Client: How does a small helical binder suit a surface that mixes greasy side chains with charged and polar groups? The target is 2-amino-4-hydroxy-6-hydroxymethyldihydropteridine diphosphokinase from Xylanibacter caecicola.

Target sequence: MNNIIISLGSNTDQARNIILAVKMIGEMFPFAEFTEALWTEPVGMKSEKFLNCLCHIKSRDDMAAVESNLKYIERCIGRTAENSMKGIIAIDIDILKFNDTRLHTGDWQRDYIQKLIKNISF

Starting minibinder, 66 residues: MTSEETKEKLLEKFQEEYGDKLDISERQLYKMISTISVASEQQFDGESDDEQIDKMLEIIVEVIKQ

In silico complex, binder last:
């Protein structure tokens, strides 16, 4: 059983898009546990504020399979390359940790991740 | 309203208007309610408490029905 931490973020129609992601992830990964959400300022782009949360997933799937499922969810919610180039992110779902392996290591320095990771129990 | 008061009102109104009519687990419903109560701090500012609750409920129901 793999323990996986993912991040969720949205800077457009934020409540709807995050709630839709929460629903779809919970259906796909029945034991998913979500943190509280937080409003954050965009980093590296000029855009509307982000609504962010973290999620702990337990799954027997390998990293590639989990990644594929999360990308499917992003597409269903409406993330497009065109909008992303314009700084409009319907939803962004990233794997931050897969078992003991950290991913997106630069992101771990962000305040919201450090605040919310304390609320995740393995 | 506080985030806790918002969560309580949303759950109460959801039960009154929909009860168990919609296909959603209590766990997922609570997570949706928790998320949207935080979102209301910046997304529905300037509206009355009752208007904010109604808009938040509308979004939750829309998502459930997708």
């Amino acid at each position: 059983m793999n323990n996986i931490i993912i991040s969720l973020g949205s800077n457009t129609d934020q409540a709807r898009n995050i709630i839709l992601a929460v629903k779809m992830i919970g259906e796909m990964f029945p034991f998913a546990e979500f943190t509280e959400a937080l409003w954050t300022e965009p980093v590296g782009m000029k855009s509307e504020k982000f609504l962010n949360c973290l999620c702990h997933i337990k799954s027997r799937d390998d990293m590639a399979a989990v990644e594929s499922n999360l990308k499917y969810i992003e597409r269903c919610i409406g993330r497009t390359a065109e909008n992303s180039m314009k700084g409009i992110i319907a939803i962004d779902i990233d794997i931050l940790k897969f078992n003991d392996t950290r991913l997106h290591t630069g992101d771990w320095q962000r305040d919201y991740i450090q605040k919310l990771i304390k609320n995740i129990s393995f | 309203m506080t985030s806790e008061e918002t969560k309580e009102k949303l759950l109460e109104k959801f039960q009154e208007e929909y009860g168990d009519k919609l296909d959603i687990s209590e766990r997922q419903l609570y997570k949706m309610i928790s998320t949207i109560s935080v979102a209301s701090e910046q997304q529905f500012d300037g509206e009355s408490d009752d208007e904010q609750i109604d808009k938040m409920l509308e979004i939750i129901v829309e998502v459930i029905k997708q």

Consultant: The binder meets it mainly through its second and third helices. Every structure and effect on binding here is a computed estimate, not a measurement. Each variant mutates the best design so far and is judged against it.

Client: Tell me whether threonine 35 to tyrosine with isoleucine 59 to aspartate affects binding. In helix 2, Thr35 rests on target Ile18 and Ile19; in helix 3, Ile59 rests on target Arg16.

Consultant: It seems to: predicted binding weakens. The tyrosine reaches further, including to target Val22 and Cys53, but the aspartate gives up the packing and lies near target Asp13. Repulsion may outweigh the added contact.

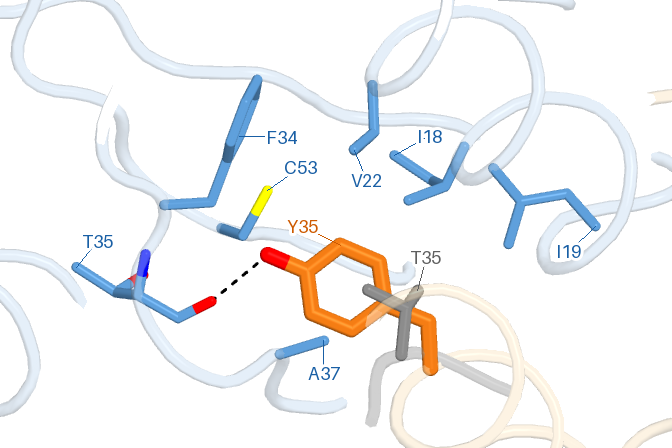
Threonine 35 to tyrosine near target Ile18, Ile19, Val22 and Cys53, with the old side chain gray, the new orange and target residues blue. These views use one predicted model apiece and draw its polar contacts as dashes; the text counts only contacts that most of the models share.

Client: Does isoleucine 36 to arginine with glutamate 62 to alanine improve complementarity? Ile36 touches target Ala15 and Ile19, and Glu62 forms a salt bridge with target Arg16.

Consultant: No, modelled binding worsens. Neither replacement holds a steady contact. Losing a nonpolar contact and a charge pair could both contribute.

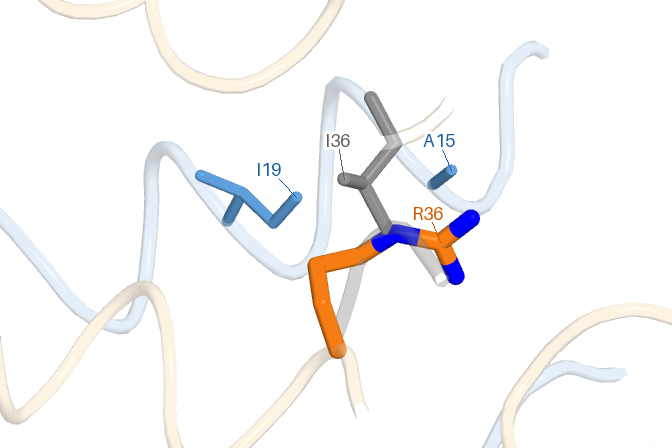
Isoleucine 36 to arginine near target Ala15 and Ile19.

Client: Sort glutamine 42 to aspartate with valine 63 to isoleucine: stronger, weaker or no change? Gln42 touches target Trp39 and hydrogen-bonds to Lys49. Val63 lies against target Ile19, Leu20 and Lys23.

Consultant: A weaker binder, by prediction. The aspartate pairs with Lys49 and the isoleucine adds contact with Arg16, while binder Ile36 leaves target Ala15. These mostly attractive contacts don't explain the decline.

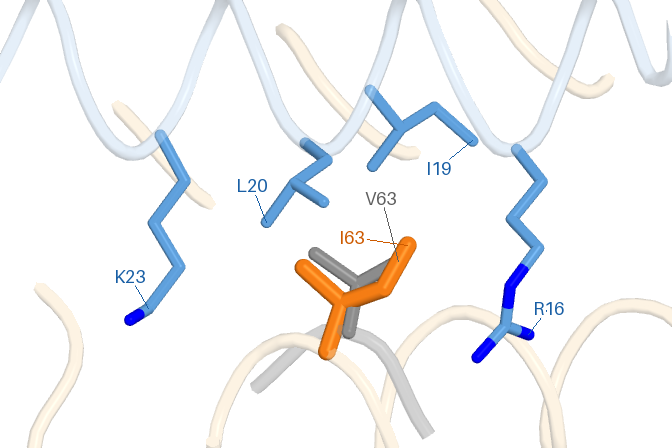
Valine 63 to isoleucine near target Arg16, Ile19, Leu20 and Lys23.

Client: Evaluate methionine 32 to arginine with glutamine 43 to methionine. Met32 lies on target Ile19 and Lys23. Gln43 touches target Ala15 and Trp39 and hydrogen-bonds to Ala15's backbone.

Consultant: A far worse binder in the model. The arginine moves to target Phe34, and the new methionine keeps only the Ala15 packing. Helix 2 also loses backbone bonds to target Lys23 and Trp39, suggesting it sits less securely.

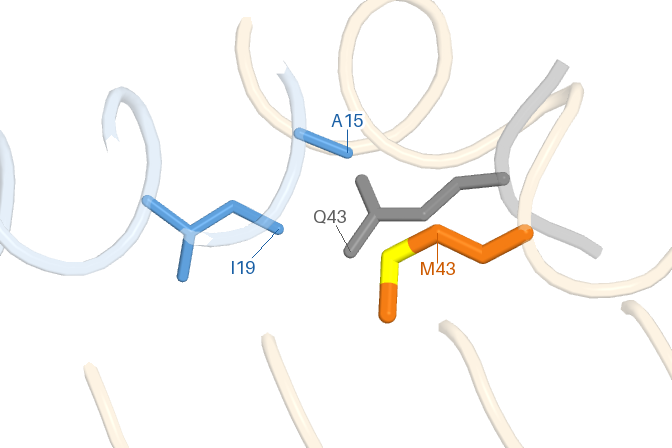
Glutamine 43 to methionine near target Ala15 and Ile19, with the old binder laid onto the new pose.

Client: Would arginine 27 to leucine with glutamine 42 to glutamate be a step backward? Arg27 pairs with target Glu33, and Gln42 meets target Trp39 and Lys49.

Consultant: No, a predicted step forward, and both mutations carry on. The leucine has no steady contact. The glutamate stays on Trp39 and forms a salt bridge with Lys49, while binder Gln43 gains a hydrogen bond to target Gln14. The new charge pair plausibly helps, though neither mutation is tested alone.

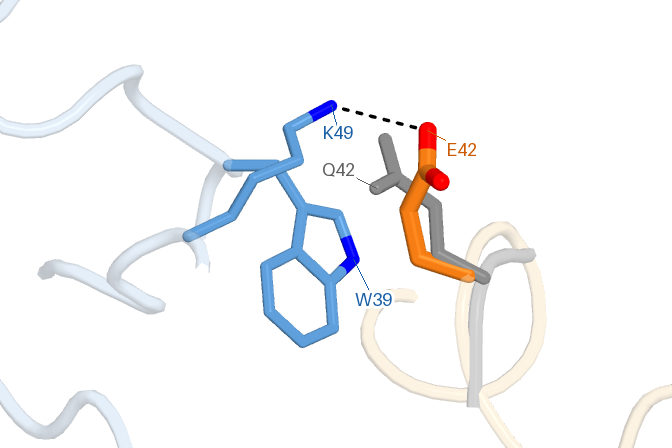
Glutamine 42 to glutamate near target Trp39 and Lys49.

Client: Tell me whether glutamine 28 to glutamate with isoleucine 60 to valine matters. Gln28 now only brushes target Val22, Lys23, Gly26 and Glu27, and Ile60 grazes target Ile19.

Consultant: It seems to: computed binding weakens. The valine still grazes Ile19, but the glutamate makes no lasting contact, perhaps repelled by Glu27. The bond to target Gln14 also goes.

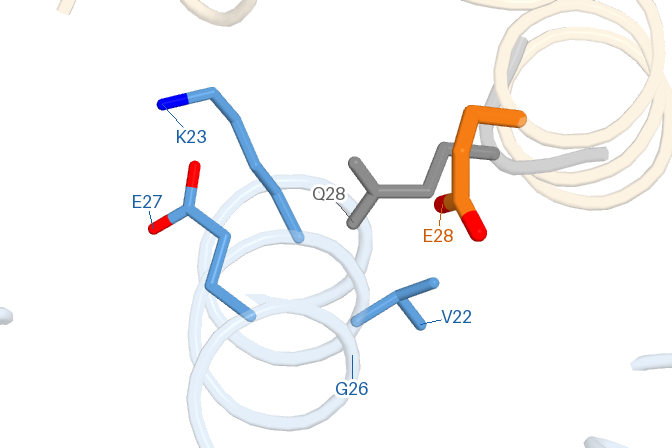
Glutamine 28 to glutamate near target Val22, Lys23, Gly26 and Glu27.

Client: Does isoleucine 59 to glutamine with isoleucine 64 to valine improve the fit? Ile59 leans on target Arg16, while Ile64 skims target Lys23.

Consultant: No, predicted binding worsens. The valine still skims Lys23, but the glutamine leaves Arg16 and only brushes target Ala15 and Ile19. Like the earlier aspartate, it may be too polar to cover the arginine's hydrocarbon stem.

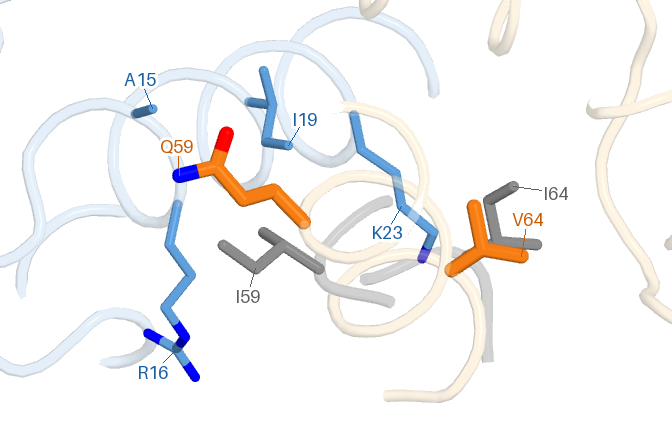
Isoleucine 59 to glutamine and isoleucine 64 to valine near target Ala15, Arg16, Ile19 and Lys23.

Client: Where would you sort glutamate 42 to tryptophan with isoleucine 64 to glutamine? Glu42 meets target Trp39 and Lys49, and Ile64 is marginal beside target Lys23.

Consultant: Much weaker, as modelled. The tryptophan touches both partners but cannot form the salt bridge, a likely cost. The glutamine remains marginal, though it could disturb the binder's own packing.

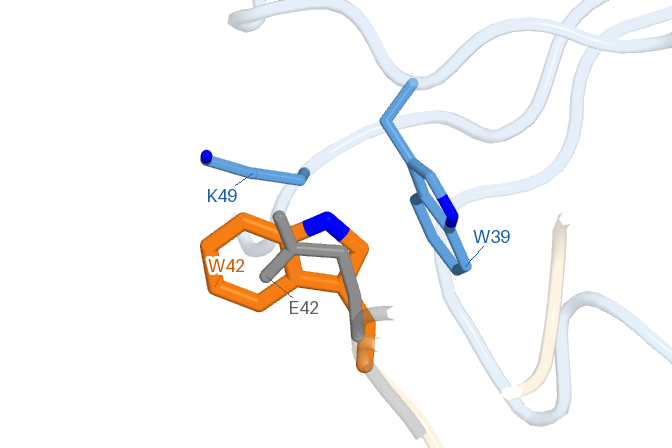
Glutamate 42 to tryptophan near target Trp39 and Lys49.

Client: Evaluate glutamate 42 to lysine with valine 63 to isoleucine. Glu42 pairs with target Lys49, and Val63 contacts target Ile19, Leu20 and Lys23.

Consultant: A worse binder, by prediction. The lysine touches target Trp39 and Lys49, but replaces opposite charges with like ones. The isoleucine again adds target Arg16. It appears in both this and the Asp42 variant, so its own effect remains uncertain.

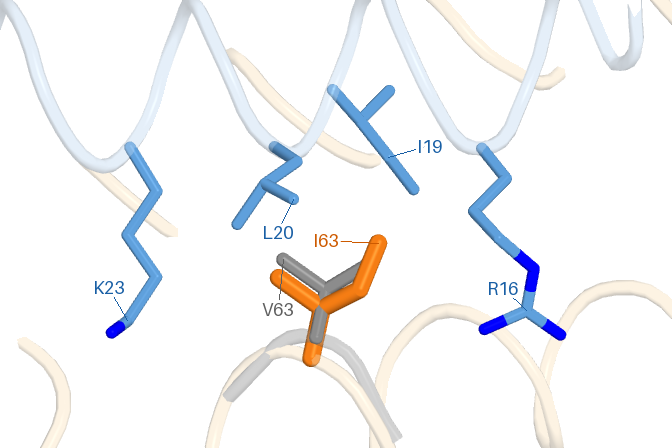
Valine 63 to isoleucine beside target Arg16, Ile19, Leu20 and Lys23.

Client: Would glutamine 43 to serine with valine 63 to phenylalanine set us back? Gln43 bonds to target Gln14 and Ala15's backbone and touches Trp39. Val63 sits by target Ile19 and Leu20.

Consultant: Yes, predicted binding worsens greatly. The model cannot place this binder reliably, so its contacts are unknown. Serine may be too short for those bonds, and phenylalanine too bulky.

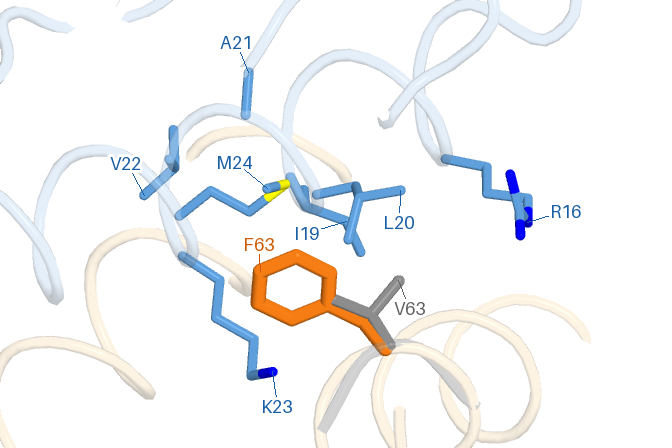
Valine 63 to phenylalanine near target Arg16, Ile19, Leu20 and Lys23, with the variant laid onto the earlier design's pose.

Client: Tell me whether isoleucine 36 to valine with phenylalanine 44 to leucine affects binding. Ile36 touches target Ala15; Phe44, in a loop, has no steady target contact.

Consultant: It seems to: modelled binding falls sharply. The valine touches target Ile19 instead, the leucine stays clear, and binder Glu4 approaches the like-charged target Glu36. Smaller side chains may alter how the binder sits, but the contacts hardly explain so large a drop.

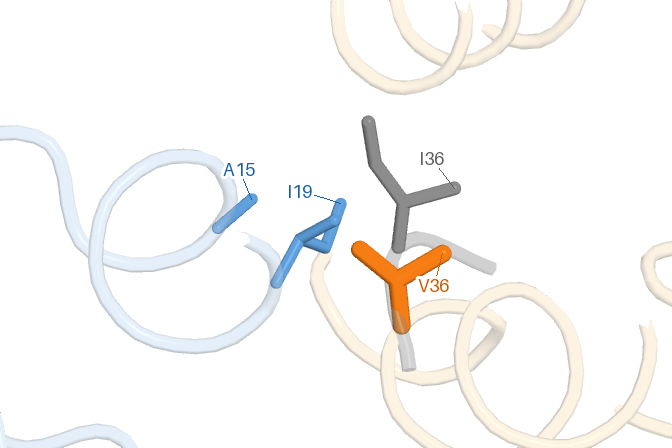
Isoleucine 36 to valine near target Ala15 and Ile19.

Client: Does glutamine 28 to glutamate with valine 63 to lysine improve complementarity? Gln28 brushes the target around Glu27, and Val63 covers target Ile19, Leu20 and Lys23.

Consultant: No, predicted binding is far worse, and no dependable pose emerges. A lysine would bring positive charge onto a greasy patch flanked by target Arg16 and Lys23, though the glutamate may share the blame.

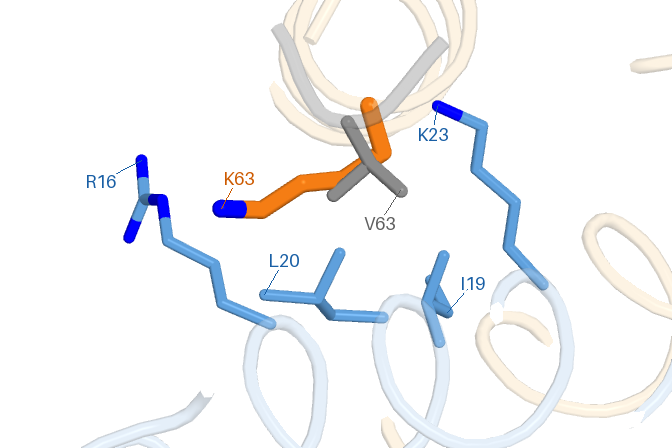
Valine 63 to lysine near target Arg16, Ile19, Leu20 and Lys23.

Client: Sort valine 38 to proline with glutamate 62 to aspartate. Val38 touches target Ala37 and makes a backbone hydrogen bond with Trp39. Glu62 pairs with target Arg16.

Consultant: A stronger binder, by prediction, so both join the best design so far. The proline rests on target Glu36, and the shorter acid keeps its salt bridge. Binder Thr35 leaves target Ile18 and Ile19, while binder Lys31 gains a bond to target Pro30's backbone. Proline may reshape helix 2 to suit the neighbouring strand, but the credit can't be divided.

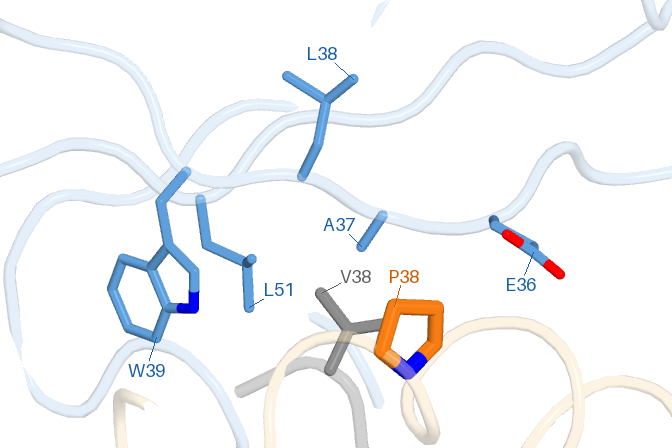
Valine 38 to proline near target Glu36, Ala37, Trp39 and Leu51.

Client: Evaluate glutamine 28 to tyrosine with methionine 56 to glutamine. Gln28 now bonds to target Lys23's backbone and touches Gly26. Met56, in helix 3, touches target Ala15.

Consultant: Far worse in the prediction. The tyrosine keeps the bond and spreads over Lys23, Gly26 and Glu27, but the new glutamine loses Ala15. Lost nonpolar packing or crowding by the ring could be responsible.

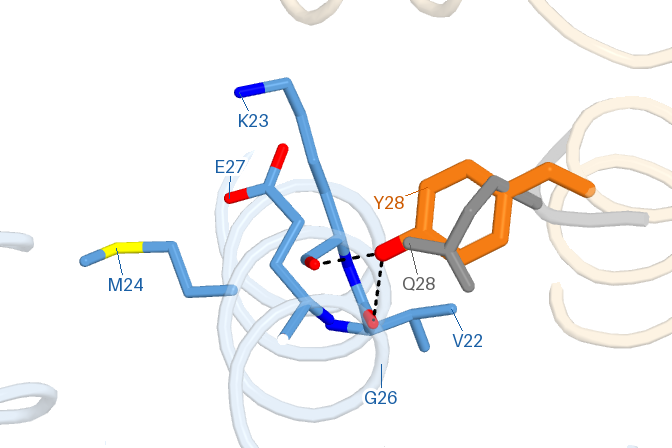
Glutamine 28 to tyrosine near target Lys23, Gly26 and Glu27.

Client: Would threonine 35 to valine with alanine 39 to proline be a step backward? Thr35 now touches target Val22 and Cys53 and bonds to the backbone of target Thr35 and Ala37. Ala39 touches target Trp39 and Leu51, with a backbone bond to Trp39.

Consultant: Yes, computed binding worsens. The valine keeps Val22 and the Ala37 bond and gains target Phe34, but loses Cys53 and the bond to target Thr35. The proline makes no steady contact. Removing a hydroxyl and a backbone NH probably leaves this strand less well paired.

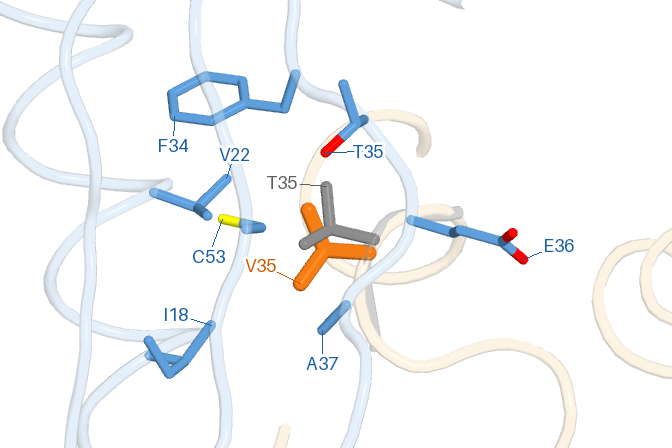
Threonine 35 to valine near target Val22, Phe34, Thr35, Ala37 and Cys53.

Client: Tell me whether lysine 31 to isoleucine with serine 34 to aspartate changes binding. Lys31 lies on target Phe34 and bonds to the backbone of Pro30 and Ala32. Ser34 grazes target Glu36.

Consultant: It seems to: predicted binding weakens greatly. The isoleucine keeps Phe34 but has no amine for the backbone carbonyls. The aspartate still grazes Glu36, placing acid near acid. Both plausibly hurt.

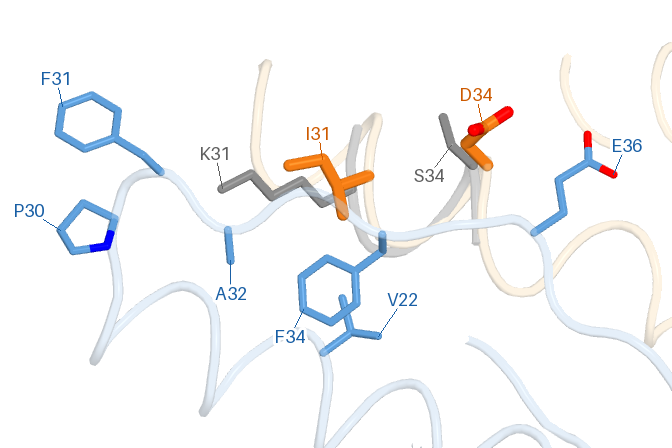
Lysine 31 to isoleucine and serine 34 to aspartate near target Pro30, Ala32, Phe34 and Glu36.

Client: Does isoleucine 36 to tryptophan with aspartate 62 to tyrosine improve the fit? Ile36 now nestles against target Ala15, Ile18 and Ile19, and Asp62 pairs with target Arg16.

Consultant: No, modelled binding is far worse. The tryptophan leaves that patch and only grazes target Glu36, suggesting it is too large. The tyrosine touches and hydrogen-bonds to Arg16 but gives up the charge pair.

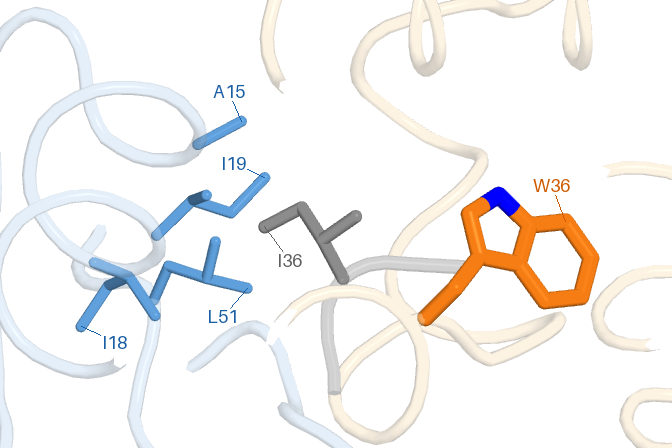
Isoleucine 36 to tryptophan near target Ala15, Ile18, Ile19 and Leu51.

Client: Which design is best overall?

Consultant: The one combining arginine 27 to leucine, valine 38 to proline, glutamine 42 to glutamate and glutamate 62 to aspartate. It is predicted to bind far better than the start, with a confidently modelled interface.

Final sequence: MTSEETKEKLLEKFQEEYGDKLDISELQLYKMISTISPASEEQFDGESDDEQIDKMLEIIVDVIKQ

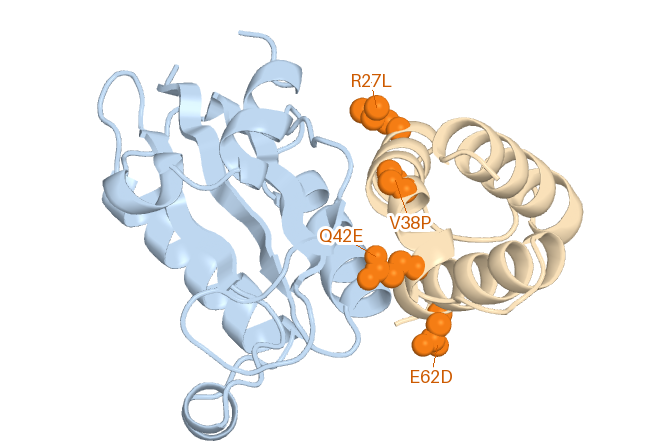
The final complex, with the target pale blue, the binder pale orange and side chains that differ from the start as orange spheres.

Client: So what does this target want?

Consultant: The predictions favor a nonpolar centre, with binder Met32, Ile36, Met56, Ile59 and Val63 covering the target helix from Ala15 to Lys23. They favor acids at its edges: glutamate at binder position 42 for target Lys49, and aspartate at 62 for target Arg16.

They also favor hydrogen bonds to the target's backbone, from binder Gln28, Lys31, Thr35 and Ala39, with Pro38 beside the strand and Gln43 against target Ala15 and Trp39.

Since mutations come in pairs, each preference is an inference. The predictions discourage charged or polar groups in the greasy centre, resizing binder positions 36 or 63, proline at 39, and acids near target Asp13, Glu27 or Glu36. Extra contact from a large ring is no guarantee of better predicted binding.